# Designing a nanobody against FliW

The target is the flagellar assembly factor FliW from Clostridioides difficile.

Target sequence: MMKITLKKGILGFENLKEYELLDIENEDILKEFNSTEEDCIGFIVVSPFEIIKEYEIVLNQETIEKLEVKSPNDIMLLNIITVGQTLEESTVNMKAPIVINVRNNCGMQIILQDEEYSIWHPLLRGDGGC

Starting nanobody, numbered sequentially along its chain: EVQLVESGGGLVQPGGSLRLSCAASGFTFSSYHMSWVRQAPGKGLEWIGRIRTGGRTRYNPSLESLVTISRDNSKNTLYLQMNSLRAEDTATYYCARYEDNSPKILGPLGLDVWGQGTTVTVSS

This is the structural model for those sequences.
């Protein structure tokens, strides 16, 4: 269990800043990212590197300063899943990663400006399974 | 002994174009991803882009239409082409080397060798 403070809250939930990151039993890549301020608010998240091997983000100076990032090795990324009727129908927002500095457990959600990544990327693509 | 030396800066009129060069020495240039970063007077660092060892580029989205990064591994040289220059493009431009061969988190981070910079002034 890892406690995270967001310097800028998640879109649509901007007033919620304190979260915990929890493992899910029998899940390898999915985790829970739950508000500690509102019992019924939580998200399922995944590292985008599990979805797109060559995923890249650009951090601007403002984000680097806000999160006090000193090295790219300090960064963990979490992307929010929209759960469909099944996991097969679920999608990952690849355009809005949560950037976390693991040295101080501070994070913020950013919106990527490039056109390469989708907000509805399929969670379970067959090209990763075989 | 590891060294990056920028050149090609100077005074240019608005709307003009300029090509900067960065000569690399003391390391195997072809094995490293490279970057250009700039700093306007009194401002923070602004990452321009990265070019991989094989030449594939990624740019700061705010600058993508204005810049082109290229490299010539046989000459150990990195280039920055800038077009349609504006007064806000006045800055010191730095060539820099990525510490890691495969950075996934881009920006003015993870750059371990920097040149001393070349100054570009856009003014009539």
């Amino acid at each position: 269990m890892m406690k995270i403070t967001l310097k800028k809250g998640i879109l649509g939930f901007e007033n919620l800043k304190e979260y915990e990151l929890l493992d899910i039993e029998n899940e390898d890549i999915l985790k829970e990212f739950n508000s500690t301020e509102e019992d019924c608010i939580g998200f399922i998240v995944v590292s985008p590197f599990e979805i797109i091997k060559e995923y890249e983000i650009v951090l601007n100076q403002e984000t680097i300063e806000k999160l006090e990032v000193k090295s790219p090795n300090d960064i963990m990324l979490l992307n929010i899943i929209t759960v469909g009727q099944t996991l097969e129908e679920s999608t990952v927002n690849m355009k809005a990663p949560i950037v976390i500095n693991v040295r101080n457990n501070c994070g913020m959600q950013i919106i990527l400006q490039d056109e390469e990544y989708s907000i509805w990327h399929p969670l379970l693509r067959g090209d990763g399974g075989c | 002994e590891v060294q990056l030396v920028e050149s090609g800066g100077g005074l240019v009129q608005p709307g003009g174009s300029l090509r900067l060069s960065c000569a690399a020495s003391g390391f195997t240039f072809s094995s490293y991803h490279m970057s250009w970063v700039r700093q306007a007077p009194g401002k923070g660092l602004e990452w321009i882009g990265r070019i991989r060892t094989g030449g594939r580029t990624r740019y700061n989205p705010s600058l993508e239409s204005l810049v082109t990064i290229s490299r010539d591994n046989s000459k150990n040289t990195l280039y920055l082409q800038m077009n349609s220059l504006r007064a806000e493009d006045t800055a010191t431009y730095y060539c820099a080397r990525y510490e890691d061969n495969s950075p996934k988190i881009l920006g003015p981070l993870g750059l371990d060798v920097w040149g001393q910079g070349t100054t570009v002034t856009v003014s009539s």

All structures here, and all verdicts on whether a mutation strengthens, weakens or maintains binding, are computed rather than measured.

## Candidate 1

Problem: The binder's CDR2 residue Gly54 has no steady target contact. Its CDR3 residue Lys104 touches target Phe49, forms a salt bridge with Glu54 and shares a backbone hydrogen bond with Ile57. What do Gly54→Arg and Lys104→Ile do?

Solution: Predicted affinity increases slightly, making this the incumbent, the design that later mutations build on. The pose shifts, and Ile104 nestles against target Ile57, Leu59, Ile75 and Leu77, partly replacing binder Ile105. Binder Arg54 finds no steady partner, but Arg56 gains salt bridges to target Glu56 and Glu116. Isoleucine plausibly suits the hydrophobic patch, though neither mutation is tested alone.

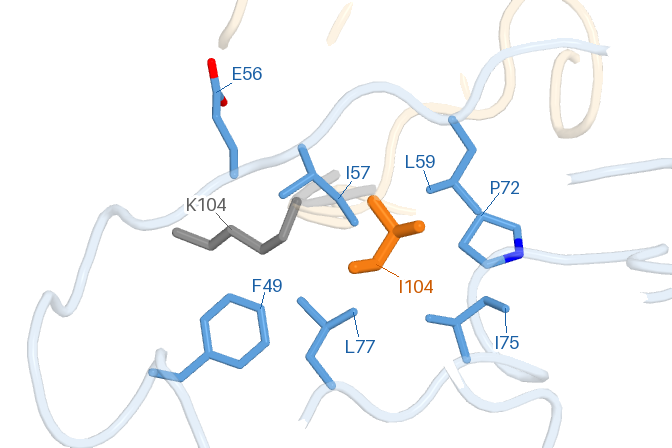
Lys104→Ile, with the old side chain gray, the new one orange, and target residues including Ile57, Leu59, Ile75 and Leu77 blue. Each close-up shows one of several predicted models, with close polar atoms joined by dashes; the text follows the consensus of the predictions, so the two can differ.

## Candidate 2

Problem: Asp100 in CDR3 only grazes target Asn73. Does Asp100→Asn matter?

Solution: The ranking is essentially unchanged, and the incumbent stays. Asn100 grazes the same residue, suggesting that charge here counts for little.

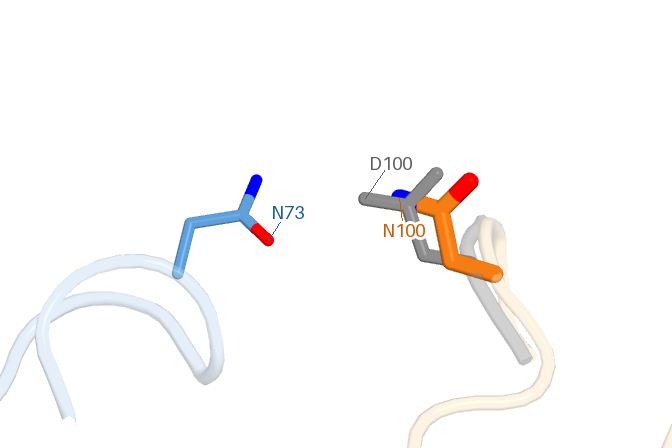
Asp100→Asn beside target Asn73.

## Candidate 3

Problem: His33→Tyr in CDR1, Arg54→Gly in CDR2 and Tyr98→Thr in CDR3 replace residues without steady target contacts. Ile104→Lys replaces one touching target Ile57, Leu59, Ile75 and Leu77. How does the combination fare?

Solution: It ranks worse and is dropped. In a shifted pose, Lys104 touches target Phe49 and hydrogen-bonds to the backbones of Lys53 and Ile57, while binder Arg56 loses both salt bridges. Lost hydrophobic packing at 104 is a likely cause, but the other mutations may contribute.

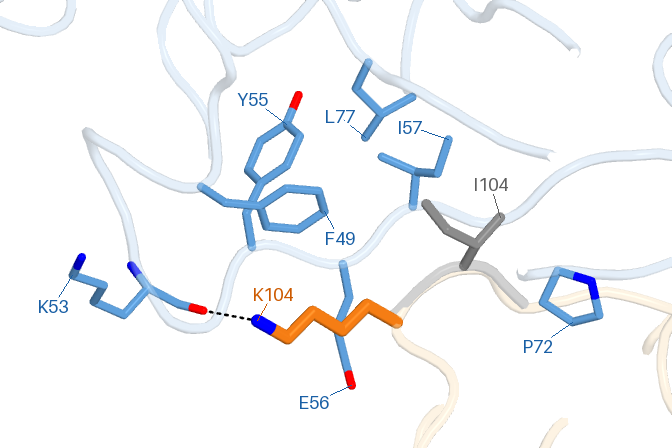
Ile104→Lys with target Phe49, Lys53, Ile57 and Leu77.

## Candidate 4

Problem: In CDR3, Ile105 lies against target Ile57 and Val58 and pairs its backbone with Ile57 and Leu59. Binder Leu109 skims target Ile64, Val69 and Lys70. What follows from Ile105→Leu and Leu109→Glu?

Solution: Predicted affinity decreases sharply, so the incumbent stands. Leu105 keeps the backbone bonds but rests on target Glu56 and Val58, while Glu109 brushes target Lys70 and Ser71. Binder Arg52 and Arg56 lose salt bridges to target Glu56, although Arg54 gains one to target Glu54. Altered branching at 105 or a charge near hydrophobic surface at 109 could be responsible.

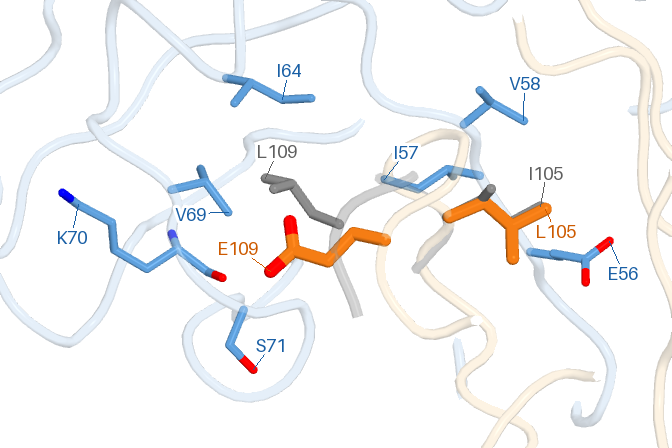
Ile105→Leu and Leu109→Glu with target Ile57, Val58, Ile64, Val69 and Lys70.

## Candidate 5

Problem: Binder Ile104 sits among target Ile57, Leu59, Ile75 and Leu77. What is the effect of Ile104→Trp?

Solution: The mutation is expected to hurt badly and is discarded. No reliable bound arrangement emerges. The patch probably accommodates a compact aliphatic side chain but lacks room for an indole ring.

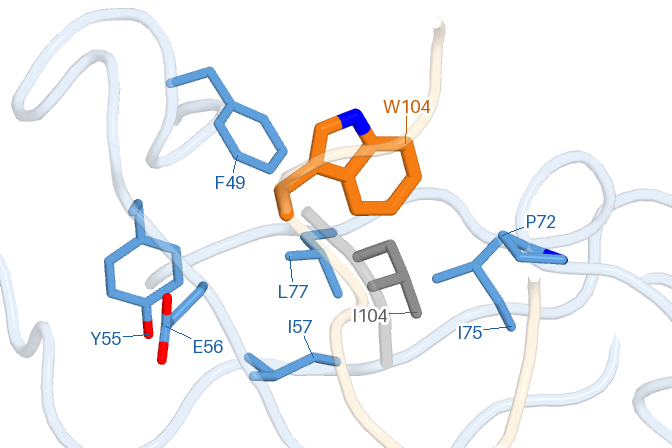
Ile104→Trp with target Phe49, Ile57, Ile75 and Leu77.

## Candidate 6

Problem: Tyr98 in CDR3 makes no lasting contact with the target. How does Tyr98→His rank?

Solution: It ranks better and becomes the incumbent. His98 has no steady partner either. Target Glu56 gains contact with binder Ile105 and loses some with binder Arg56, Arg58 and Pro103. These changes do not explain the gain.

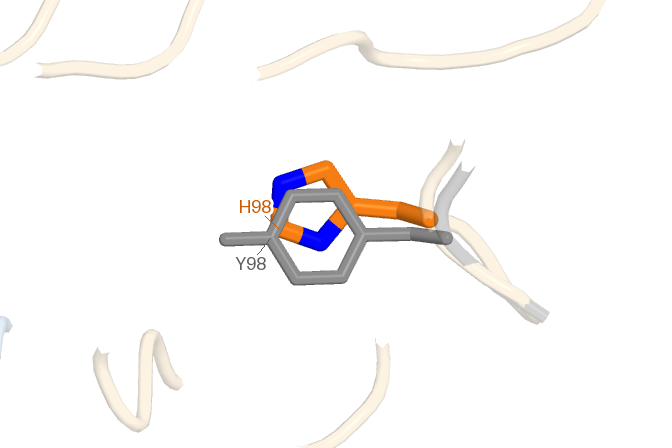
Tyr98→His, with no target residue close enough to draw.

## Candidate 7

Problem: In CDR2, Arg52 forms a salt bridge with target Glu56. Binder Arg58 bridges to target Glu56, Asp114 and Glu116 and touches Val58. What happens with Arg52→Asn and Arg58→Lys?

Solution: Predicted affinity holds about level, and the incumbent remains. Asn52 scarcely reaches target Glu56. Lys58 leans on target Glu56 and Val58 and keeps the bridges to Asp114 and Glu116. The two lost bridges to Glu56 therefore appear dispensable.

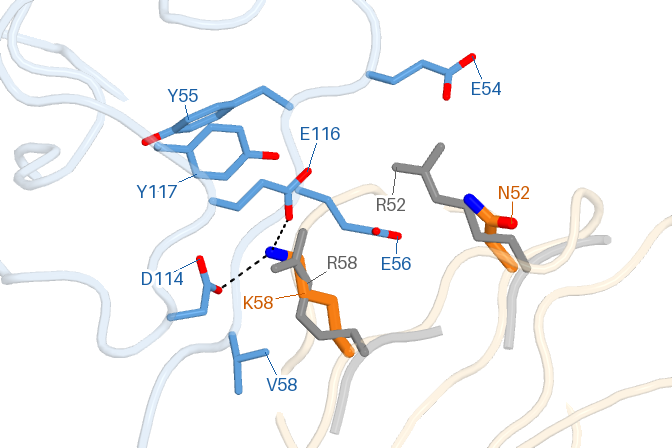
Arg58→Lys and Arg52→Asn with target Glu56, Val58, Asp114 and Glu116.

## Candidate 8

Problem: Arg52→Asn and Arg58→Lys again replace the salt-bridging arginines, now with Asp100→Asn and Ser102→Gly in CDR3. Asp100 grazes target Asn73, and Ser102 rests on target Pro72. What is the result?

Solution: The candidate roughly ties with the incumbent and is not adopted. Lys58 still bridges to target Asp114 and Glu116. Gly102 lets go of target Pro72, while binder Pro103 and Leu109 pick up target Glu56 and Lys70, respectively. The serine contact seems either minor or compensated.

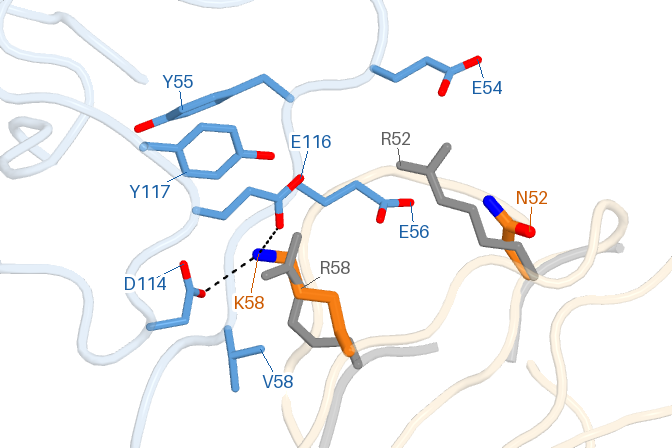
Arg58→Lys and Arg52→Asn near target Glu54, Glu56, Asp114 and Glu116.

## Candidate 9

Problem: Arg52→Asn, Arg58→Lys and Asp100→Asn replace the same residues facing the target's acidic groups and Asn73. Thr57→Ala also changes a CDR2 residue with no steady contact. How do these four compare with the incumbent?

Solution: They rank slightly better, and all are carried forward. Lys58 retains the bridges to target Asp114 and Glu116, Asn52 grazes target Glu56, and binder Arg54 now meets target Glu54. Neither Ala57 nor Asn100 has a steady contact. Since the other three mutations look neutral in earlier candidates, Ala57 may help indirectly, but it is never tested alone.

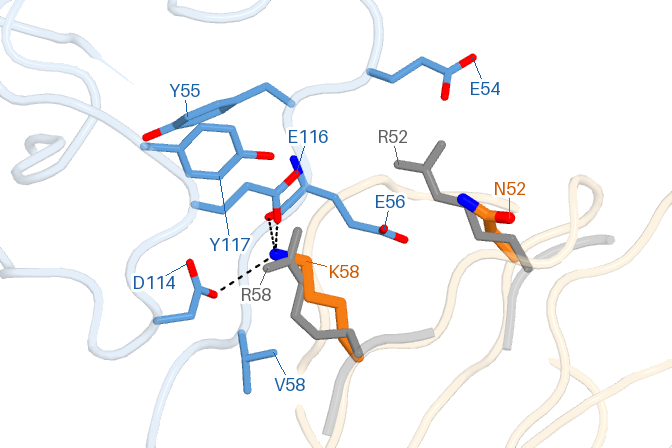
Arg58→Lys and Arg52→Asn alongside target Glu54, Glu56, Asp114 and Glu116.

## Candidate 10

Problem: Neither His33 in CDR1 nor Pro108 in CDR3 consistently touches the target. What do His33→Ala and Pro108→Leu bring?

Solution: The pair is expected to help and joins the incumbent. Neither new residue has a steady target partner, so contacts offer no explanation. An effect on loop shape is possible.

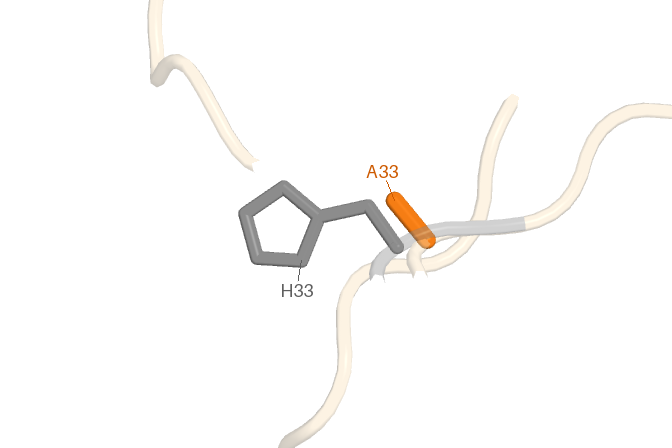
His33→Ala, with no target residue near enough to show.

## Candidate 11

Problem: Binder Asn52 hydrogen-bonds to target Glu56, and Asn100 skims target Pro72. Ile104 touches target Leu59, Ile75 and Leu77, while Ile105 lies along target residues 56–59, held by backbone bonds. What comes of Asn52→His, Asn100→Tyr, Ile104→Leu and Ile105→Lys?

Solution: The candidate ranks far worse and is set aside. It has no dependable pose, so its contacts cannot be interpreted. A charge at 105 beside hydrophobic target residues is a plausible cause, but any of the four could contribute.

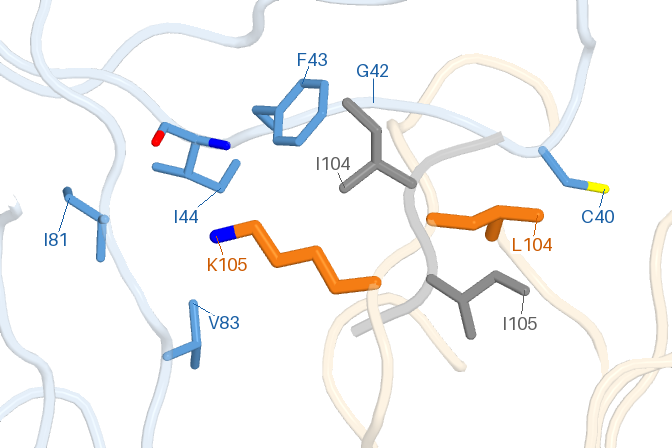
Ile105→Lys and Ile104→Leu, with the old binder laid onto the new pose, near target Phe43, Ile44, Ile81 and Val83.

## Candidate 12

Problem: Arg50 in CDR2 forms a salt bridge with target Glu56. In CDR3, Ser102 touches target Pro72, Leu109 touches target Lys70, and Pro103 meets target Phe49 and Glu56 while bonding to the Ile57 backbone. How do Arg50→His, Ser102→Met, Pro103→Ile and Leu109→Phe fare?

Solution: Predicted affinity decreases greatly, and none is kept. The binder docks differently: Met102 takes over the backbone bond to target Ile57, and Ile103 covers target Ile57, Leu59, Pro72 and Ile75. His50 touches target Val58, and Phe109 target Ile64. Losing the proline may let the loop slip out of register, and the missing salt bridge may add to the cost.

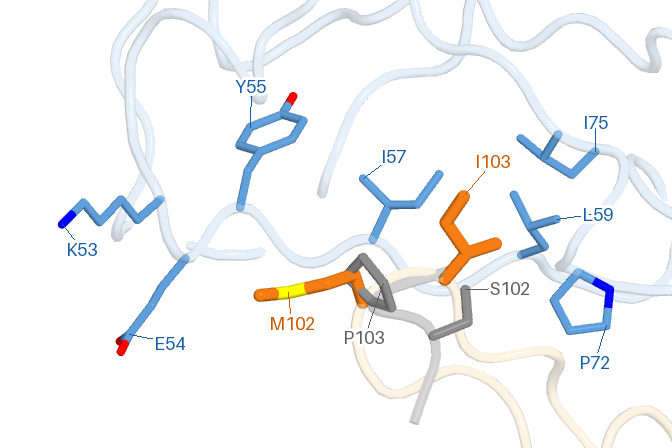
Pro103→Ile and Ser102→Met with target Glu54, Ile57, Leu59, Pro72 and Ile75.

## Candidate 13

Problem: Binder Asn52 hydrogen-bonds to target Glu56, and binder Arg54 now lies against target Glu54 in a salt bridge. What if Asn52→Arg and Arg54→Gly restore the starting residues?

Solution: This is expected to hurt greatly, leaving the incumbent in place. Arg52 bridges to target Glu54 and Glu56, but Gly54 has no steady partner. Binder Pro61, Ile104 and Ile105 lose packing against target Gln113, Leu77 and Ile57, respectively. Because changing position 52 seems to matter little earlier, losing Arg54 is the likelier cause.

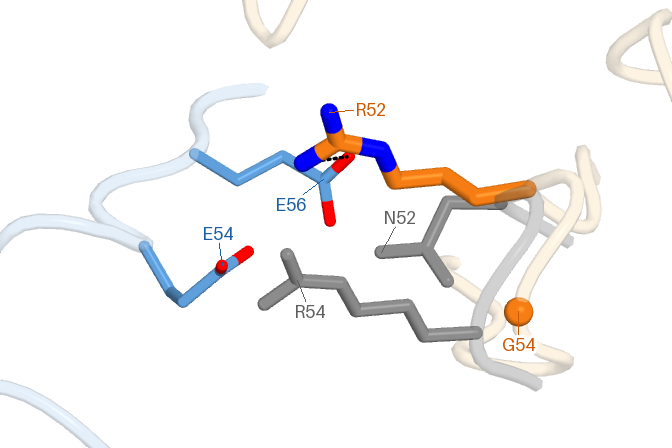
Asn52→Arg and Arg54→Gly with target Glu54 and Glu56.

## Candidate 14

Problem: Binder Arg54 both touches target Glu54 and pairs with its charge. What does Arg54→Lys do?

Solution: Predicted affinity is about the same, and arginine stays. Lys54 makes both interactions, suggesting that either long, positive side chain serves.

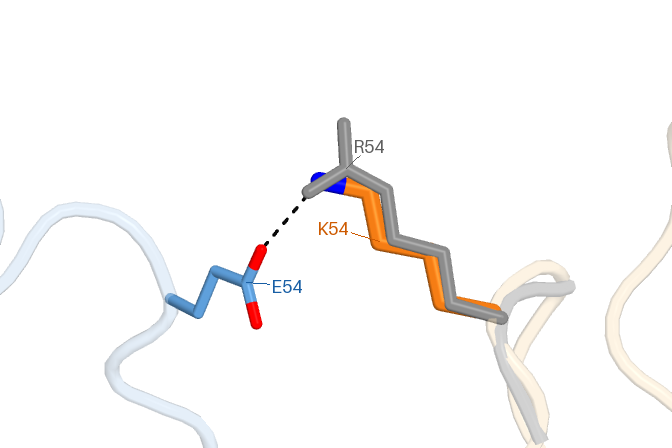
Arg54→Lys beside target Glu54.

## What FliW wants from a binder

The best design is candidate 10, which ranks far better than the start and has a confidently predicted interface. It carries His33→Ala, Arg52→Asn, Gly54→Arg, Thr57→Ala, Arg58→Lys, Tyr98→His, Asp100→Asn, Lys104→Ile and Pro108→Leu.

Final sequence: EVQLVESGGGLVQPGGSLRLSCAASGFTFSSYAMSWVRQAPGKGLEWIGRINTRGRAKYNPSLESLVTISRDNSKNTLYLQMNSLRAEDTATYYCARHENNSPIILGLLGLDVWGQGTTVTVSS

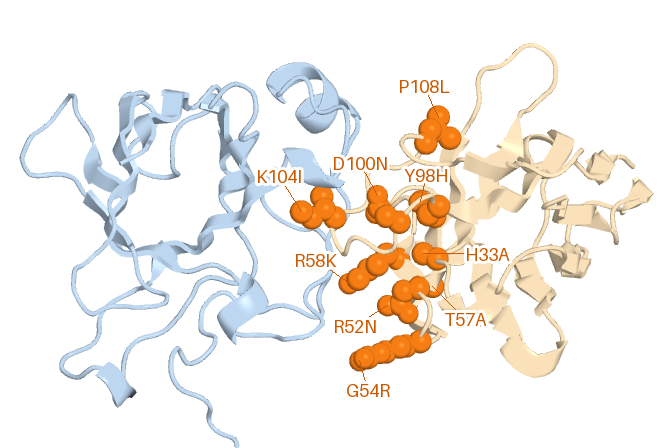
The final complex, with the target pale blue, the binder pale orange and side chains that differ from the start as orange spheres.

The predictions favor a hydrophobic CDR3 whose backbone, at Pro103 and Ile105, pairs with target Ile57 and Leu59. Aliphatic side chains supply much of the packing: Ile104 against target Leu59, Ile75 and Leu77, Ile105 against target Ile57 and Val58, and the never-mutated Leu106 against target Leu59, Ile64, Val69 and Pro72. Framework Trp47 and Pro61 add contacts with target Val58 and Gln113.

They also favor positive CDR2 side chains at 50, 54, 56 and 58, facing target Glu54, Glu56, Asp114 and Glu116. Lysine serves at 54 or 58, and 52 can be neutral. His98 and the Ala33–Leu108 pair improve predicted affinity without steady target contacts.

The clearest thing to avoid is tryptophan at 104. Combinations that put charge at 104, 105 or 109, replace Pro103 and Arg50, or return 54 to glycine are also disfavored, although their individual effects remain unresolved.